Nanobody designs against a YdhG-like domain from Leuconostoc

The surface covered by this nanobody, on a YdhG-like domain-containing protein from Leuconostoc, is a patch of strands and the loops around them, bordered by short stretches of helix. It mixes tyrosine, methionine and phenylalanine side chains with threonines, lysines and accessible backbone. All structures and binding changes described here came from computation on predicted interfaces, and none was measured.

Target sequence: MTPARNFEAYFDDHEIPAQHLAQMQLVRQYVHEIYPAITERVAYAMPGFYPVEGKKATETLLFIMAQKNWLGIYAMPTFNATYQEFLAAEGLQTGKGSIQVPYDYPADKLRQLIGKIILENLRHFDFQVPESVLPFA

Starting nanobody: QVQLVESGGGLVRPGGSLRLSCAASGSDFDLLVLGWYRQAPGKQRELVARINFIGKEDYADSVKGRFTISRDNAKNAVYLQMNSLKPEDTAVYYCNAESIFLKESDYWGQGTQVTVSS

Modelled complex:
Amino acid sequence: MTPARNFEAYFDDHEIPAQHLAQMQLVRQYVHEIYPAITERVAYAMPGFYPVEGKKATETLLFIMAQKNWLGIYAMPTFNATYQEFLAAEGLQTGKGSIQVPYDYPADKLRQLIGKIILENLRHFDFQVPESVLPFA
Amino acid sequence: QVQLVESGGGLVRPGGSLRLSCAASGSDFDLLVLGWYRQAPGKQRELVARINFIGKEDYADSVKGRFTISRDNAKNAVYLQMNSLKPEDTAVYYCNAESIFLKESDYWGQGTQVTVSS
């Protein structure tokens, strides 16, 4: 049994303000530009991005979700620990695997954040890193 | 390593209530996706309820409105409140945890018997 079937169903099931939805769609756009082979999958009631179709629901590169006051990004705890100085310099509040992104966070900085997460998680799973991801090293 | 220990099963009459508990140890509980599954004799194990690490709940249609899953991150515990129990709820109930971002990510308790009978 799975919750929402896809990203569109997730967006339909939630009352997401237009500005917040626009930022989520921007993340979606950036992920596809950075890693064109990405697969979209809703797991655990959250939009997720997966490097290879058929991977376990736990083997995601990141999840996103709309929170009332911020865009929630779930990266792995090792990303947050490794990049803690970067995240702090950007003024981003974090949990062990969560990153709170203000809904007015600059788009160019958002793209850089997404690329760094993708790179770190690909390395964590020991996947090959496509050339499109390498600039975020 | 996540270790899961269930409690609270037993025999109850139709219409009664039970509360199942599952204590978790050995992991970052806050990042677990927690669930209850059940398996009746001769049937496949089925999802009953799931709660992810942000508190979003999901229920099987057969239990909606009667069962409630909850988590207490301070106590490293997940609960299943079962109300209005029916004979068809009779099964072994298993606590499950999935640890996000891990290949070896799926953990199960030993199960606890729930029997609903006159």

Residues are numbered sequentially along each chain, without an antibody numbering scheme. In the starting model, the binder's CDR1 lay against target Pro77 and Lys96, and CDR2 covered target Tyr44, Met46, Met65 and Tyr74. CDR3 reached from target Tyr44 along the loop spanning Lys56 to Thr60 and over to His124 and Phe125. Every swap was made in the binder and compared with the running best, initially the starting nanobody.

According to the prediction, the Lys103Asn variant bound the target worse than the running best. In CDR3, Lys103 had made a backbone hydrogen bond to target Lys56 and rested against target Glu59 and Phe125. Asparagine is shorter and uncharged, so it may have suited that acidic and aromatic neighborhood less well. The variant could not be placed with confidence, however, so its new contacts were unknown and this explanation remained tentative.

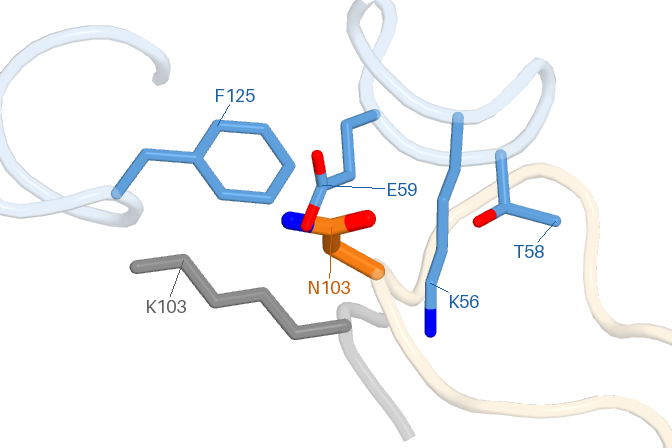
Lys103Asn laid onto the earlier design's pose, with the old side chain in gray, the new one in orange, and target Lys56, Thr58, Glu59 and Phe125 in blue. Here and below, any dashes link polar atoms that lie close in one sampled model; only those that persist from model to model count as bonds in the text.

Once Leu31Asn was made, the modelled interaction with the target stayed about as strong as in the running best. Leucine at this CDR1 position lay against target Pro77, and asparagine did the same. A neutral side chain of similar size was apparently enough to cover the proline, even with a polar tip. The swap was not kept.

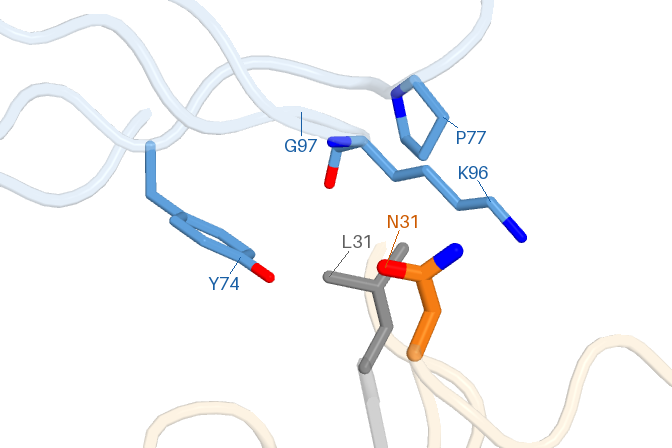
Leu31Asn near target Tyr74, Pro77, Lys96 and Gly97.

When Lys56Ile was put into the binder, predicted affinity for the target rose. The lysine, in CDR2, had only grazed target His14 and Ala45, and the isoleucine sat just as lightly by target Ala45 and Met65. Such faint contacts explained little, though a compact hydrocarbon plausibly suited these nonpolar neighbors better than a flexible, charged chain. This design became the running best.

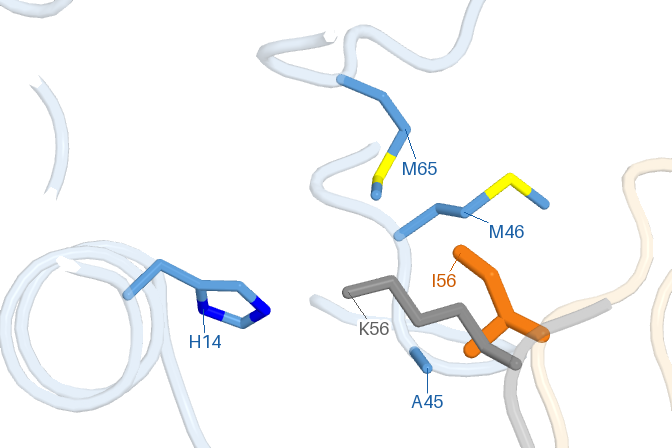
Lys56Ile with target His14, Ala45, Met46 and Met65.

Relative to the running best, Asn52Ile was predicted to bind worse. Asn52 in CDR2 had hydrogen-bonded to the backbone of target Tyr44. Isoleucine leaned on target Tyr44 and Met46 but had no polar group to continue that bond. Elsewhere, binder Asp58 lost contact with target Pro3, and binder Ile100 with target Thr58. The new packing seemed a poor trade for a well-placed hydrogen bond.

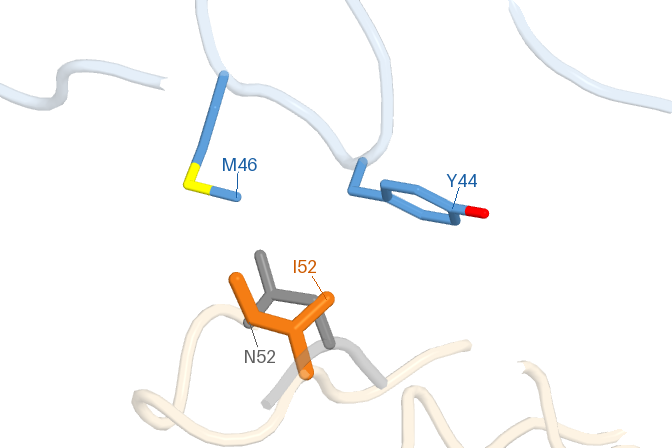
Asn52Ile beside target Tyr44 and Met46.

The Ile100Trp variant was predicted to bind less well than the running best. Ile100 in CDR3 had nestled against target Tyr44, Thr58 and Phe63. Tryptophan kept Thr58 but otherwise lay on target Tyr74, Ala75, Met76 and Gly97, and the binder's pose shifted. Binder Asn52 gained packing on target Tyr44, and binder Ser105 a hydrogen bond to target Lys56, while binder Ile54, Asp58 and Glu98 lost packing on target Tyr74, Pro3 and Tyr44, respectively. The indole was probably too large for the original site, and accommodating it disturbed the rest of the interface.

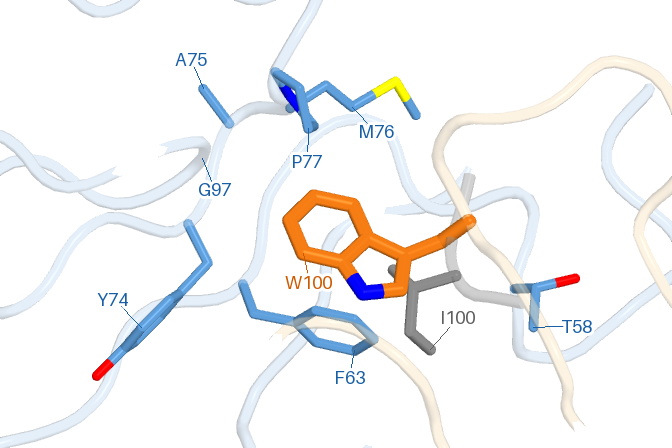
Ile100Trp among target Thr58, Phe63, Tyr74, Ala75, Met76, Pro77 and Gly97.

With Asn52Phe in place, the computed interaction was weakened. The ring settled against target Tyr44 and Ala45, but the hydrogen bond to the Tyr44 backbone was again lost, as was the contact of binder Ile100 with target Thr58. Since a branched and an aromatic replacement had both fallen short, the polar amide was likely what mattered at this position.

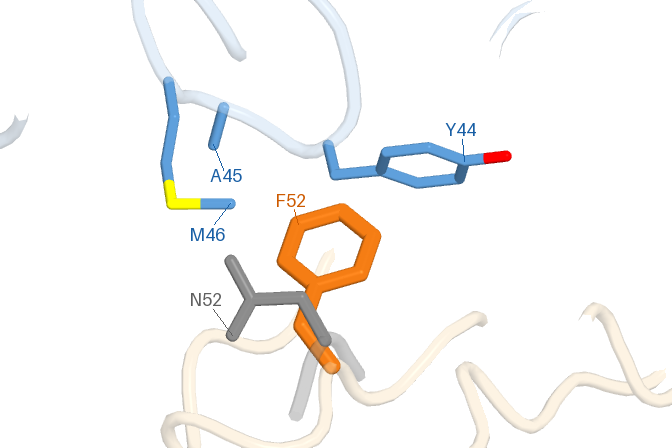
Asn52Phe next to target Tyr44, Ala45 and Met46.

Putting Arg50Phe into the binder raised its predicted affinity. In the running best, this CDR2 arginine made only glancing contact with target Tyr44, whereas phenylalanine packed against both Tyr44 and Ala45. A rigid nonpolar ring presumably covered the tyrosine and the alanine methyl better than a mobile, charged side chain, and here it displaced no hydrogen bond to the target. The swap was carried forward with Lys56Ile.

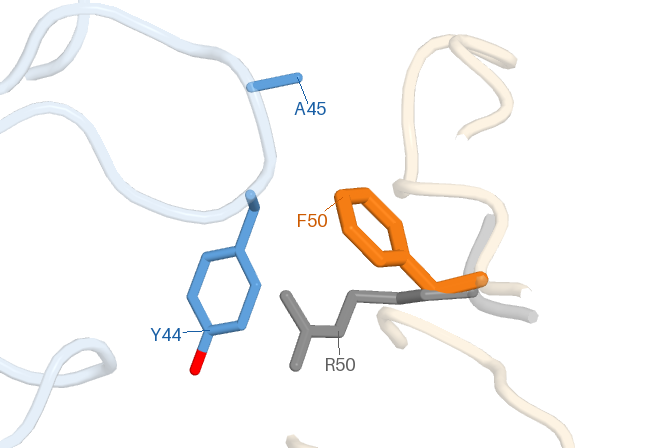
Arg50Phe alongside target Tyr44 and Ala45.

Compared with the running best, Ser99Val was expected to bind about the same. Serine and valine at this CDR3 position each only brushed target Thr58. Binder Phe101 picked up contact with target Pro77, to no evident benefit. Position 99 seemed too far from the target for this small change in chemistry to matter, and the serine stayed.

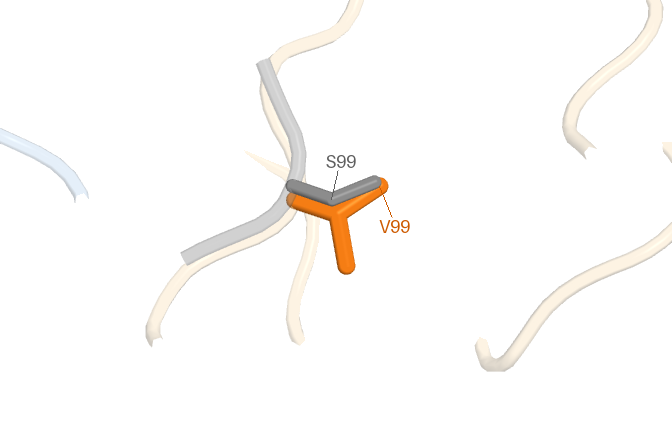
Ser99Val, with no target residue close enough to be drawn.

In the prediction, the Ile56Asn variant bound more weakly than the running best. Asparagine kept the same marginal contact with target Ala45 and Met65, but nearby binder Ile54 no longer packed on target Met46. Isoleucine had now outperformed both a charged and a neutral polar residue here. This suggested that a nonpolar side chain was useful at the rim of the methionine patch, perhaps by supporting its neighbors.

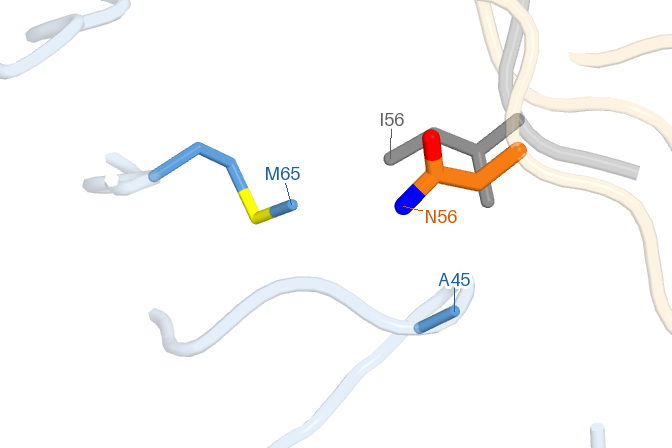
Ile56Asn near target Ala45 and Met65.

After Ile100Phe, the modelled interaction was essentially unchanged. In the running best the isoleucine packed only on target Tyr44, and phenylalanine extended this to target Ala57, Thr58 and Phe63. In exchange, binder Ile54 lost target Met46 and binder Lys103 lost target Glu59. The site evidently had room for a phenyl ring, unlike the larger indole, but gains and losses appeared to cancel. Ile100 was retained.

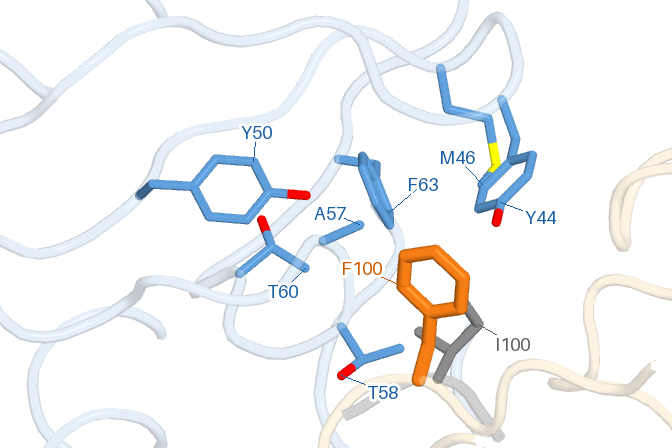
Ile100Phe surrounded by target Tyr44, Met46, Tyr50, Ala57, Thr58, Thr60 and Phe63.

When Phe101Trp was introduced, predicted affinity went up. Phe101 in CDR3 had packed on target Thr60, Ala75 and Met76, with its backbone hydrogen-bonded to the backbone of target Thr58 and to target His124. Tryptophan kept that packing and the Thr58 bond, and spread onto target Tyr74, Pro77, Gly97 and Phe125. It also formed a hydrogen bond to the backbone of target Thr60, presumably through its ring NH. The His124 bond disappeared, as did the contact between binder Lys103 and target Glu59. A fuller pocket with a polar anchor seemed to outweigh those losses, and this design became the running best.

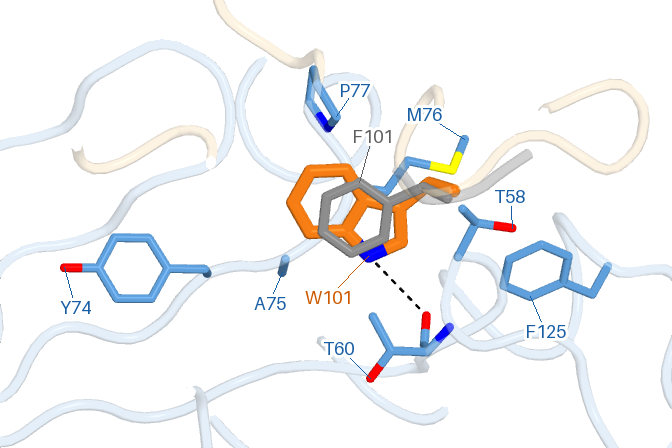
Phe101Trp with target Thr58, Thr60, Tyr74, Ala75, Met76, Pro77 and Phe125.

Against the running best, Ser105Val was expected to bind worse. Ser105 in CDR3 had both touched and hydrogen-bonded to target Thr58, while valine held no stable contact with the target. Removing the hydroxyl most likely released one of the ties between CDR3 and this target loop, with nothing gained in return.

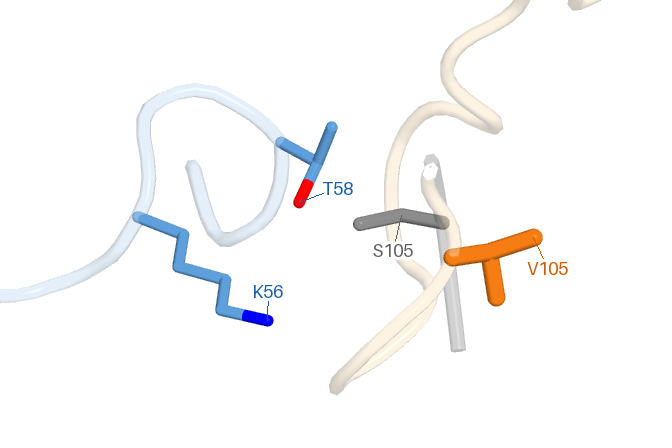
Ser105Val near target Lys56 and Thr58.

The prediction had the Leu31Glu variant binding worse than the running best. By this stage Leu31 lay against both target Pro77 and Lys96. Glutamate kept only the proline and formed no salt bridge with the lysine, which was already paired with binder Asp28. Given that neutral asparagine had been tolerated in an earlier background, the likely problem was an unpaired charge beside a nonpolar ring.

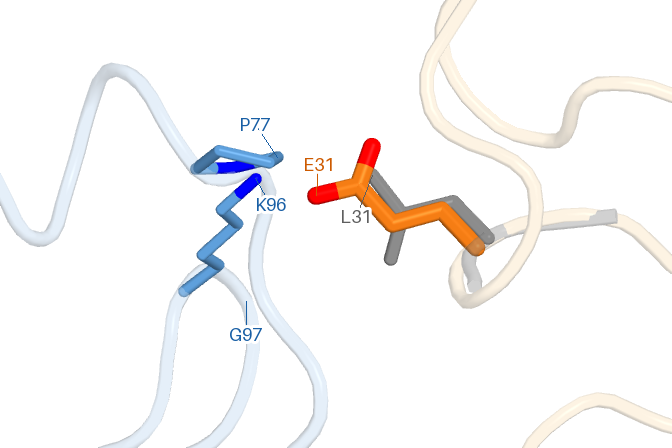
Leu31Glu beside target Pro77, Lys96 and Gly97.

Once Ile54His was made, the predicted interaction was undermined. Ile54 in CDR2 had bridged target Met46, Met65 and Tyr74. Histidine packed on Tyr74 and hydrogen-bonded to it, but left both methionines. Binder Ile100 gained target Phe63 while losing target Thr58, and binder Leu31 and Asn52 came away from target Pro77 and Met46, respectively. The new hydrogen bond apparently could not repay the lost hydrophobic cover.

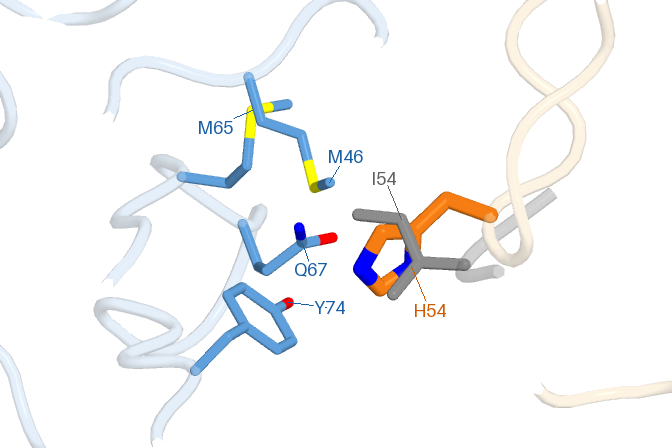
Ile54His facing target Met46, Met65, Gln67 and Tyr74.

With Leu31Ala in the binder, computed affinity fell. Alanine kept no lasting contact with the target, giving up both Pro77 and Lys96, and its methyl was probably just too short. Taken together, the swaps at this position pointed to a need for moderate reach without charge.

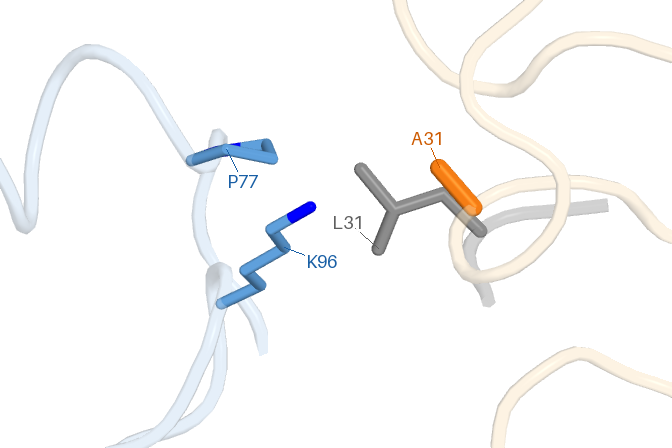
Leu31Ala opposite target Pro77 and Lys96.

Relative to the running best, Asp58Val made little difference to predicted binding. The binder's Asp58, in CDR2, had scarcely reached target Thr2, and valine packed on target Pro3 instead. This contact with the target's N-terminal end lay at the fringe of the interface, which may be why it counted for little. The swap was not adopted.

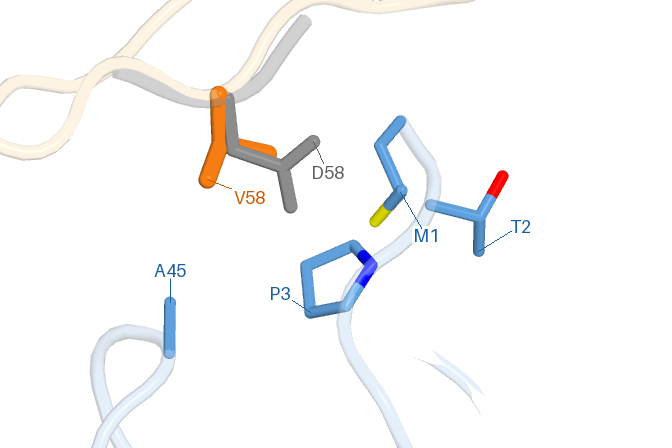
Asp58Val near target Met1, Thr2, Pro3 and Ala45.

According to the prediction, the Glu98Phe variant bound far worse than the running best. Glu98 in CDR3 had packed on target Tyr44 and hydrogen-bonded to it, presumably at the phenolic hydroxyl. Phenylalanine touched target Tyr44 and Thr58 but could not make that bond. Binder Trp101 also lost its backbone pairing with target Thr58, binder Ile100 left Thr58 while gaining target Phe63, and binder Leu31 left target Pro77. Binder Lys64 came close to the like charge of target Arg5. The size of the drop suggested that the swap had both removed a polar anchor and unseated CDR3.

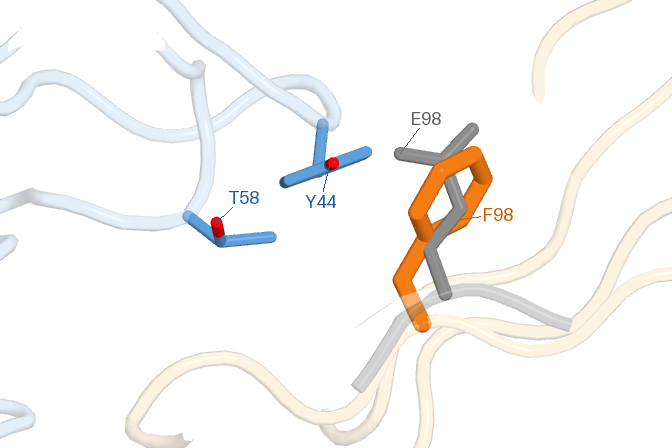
Glu98Phe with target Tyr44 and Thr58.

Following Ile54Phe, the modelled interaction was weaker. The ring preserved the isoleucine's contacts with target Met46, Met65 and Tyr74 and added target Gln67 and Gly72. In CDR3, binder Ile100 gained target Phe63, but binder Ser105 lost its hydrogen bond to target Thr58. The local contacts did not explain the decline, although the extra bulk may have nudged the binder enough to loosen that distant bond. Neither ring tried here matched isoleucine.

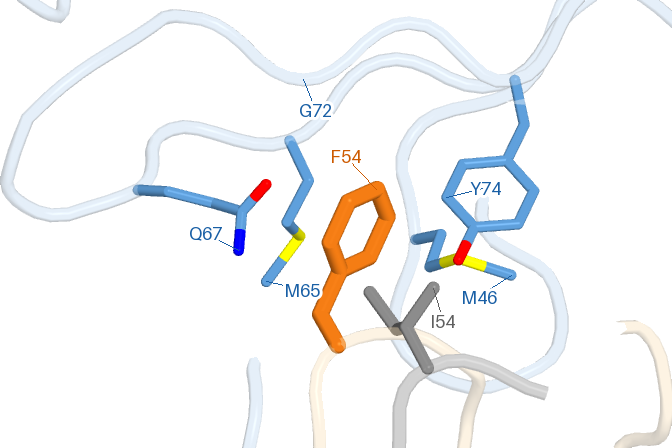
Ile54Phe among target Met46, Met65, Gln67, Gly72 and Tyr74.

The best design overall was Arg50Phe/Lys56Ile/Phe101Trp. It was predicted to bind far better than the starting nanobody, and its interface was modelled with confidence.

Final nanobody: QVQLVESGGGLVRPGGSLRLSCAASGSDFDLLVLGWYRQAPGKQRELVAFINFIGIEDYADSVKGRFTISRDNAKNAVYLQMNSLKPEDTAVYYCNAESIWLKESDYWGQGTQVTVSS

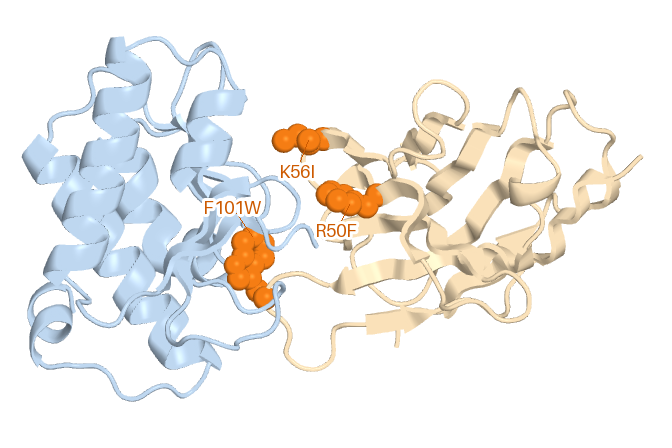
The whole final complex, with the target in pale blue, the binder in pale orange, and the side chains of Arg50Phe/Lys56Ile/Phe101Trp as orange spheres.

The predictions favored a binder that surrounded target Tyr44 with both packing and hydrogen bonds. Binder Val33, Phe50 and Ile100 supplied nonpolar cover, while Asn52 bonded to the tyrosine's backbone and Glu98 to the residue itself. Along the target loop from Lys56 to Thr60, they favored keeping the backbone hydrogen bonds of CDR3, the hydroxyl of binder Ser105 and, less certainly, binder Lys103. The pocket lined by target Thr60, Tyr74 to Pro77 and Phe125 was best filled by tryptophan at binder position 101.

Around target Met46 and Met65, the predictions favored branched aliphatic side chains at binder positions 54 and 56, and against target Pro77, an uncharged, medium-sized residue at 31. Binder Asp28, Val33 and Phe53 held their contacts in the final model but were never varied, and positions 58 and 99 accepted valine without benefit. The changes to avoid were hydrophobic replacements for the hydrogen-bonding residues at binder positions 52, 105 and especially 98, tryptophan at 100, rings at 54, polar residues at 56, and an acidic or very short side chain at 31. Extra bulk was predicted to help where it filled available space and left the main polar anchors on target Tyr44 and Thr58 intact.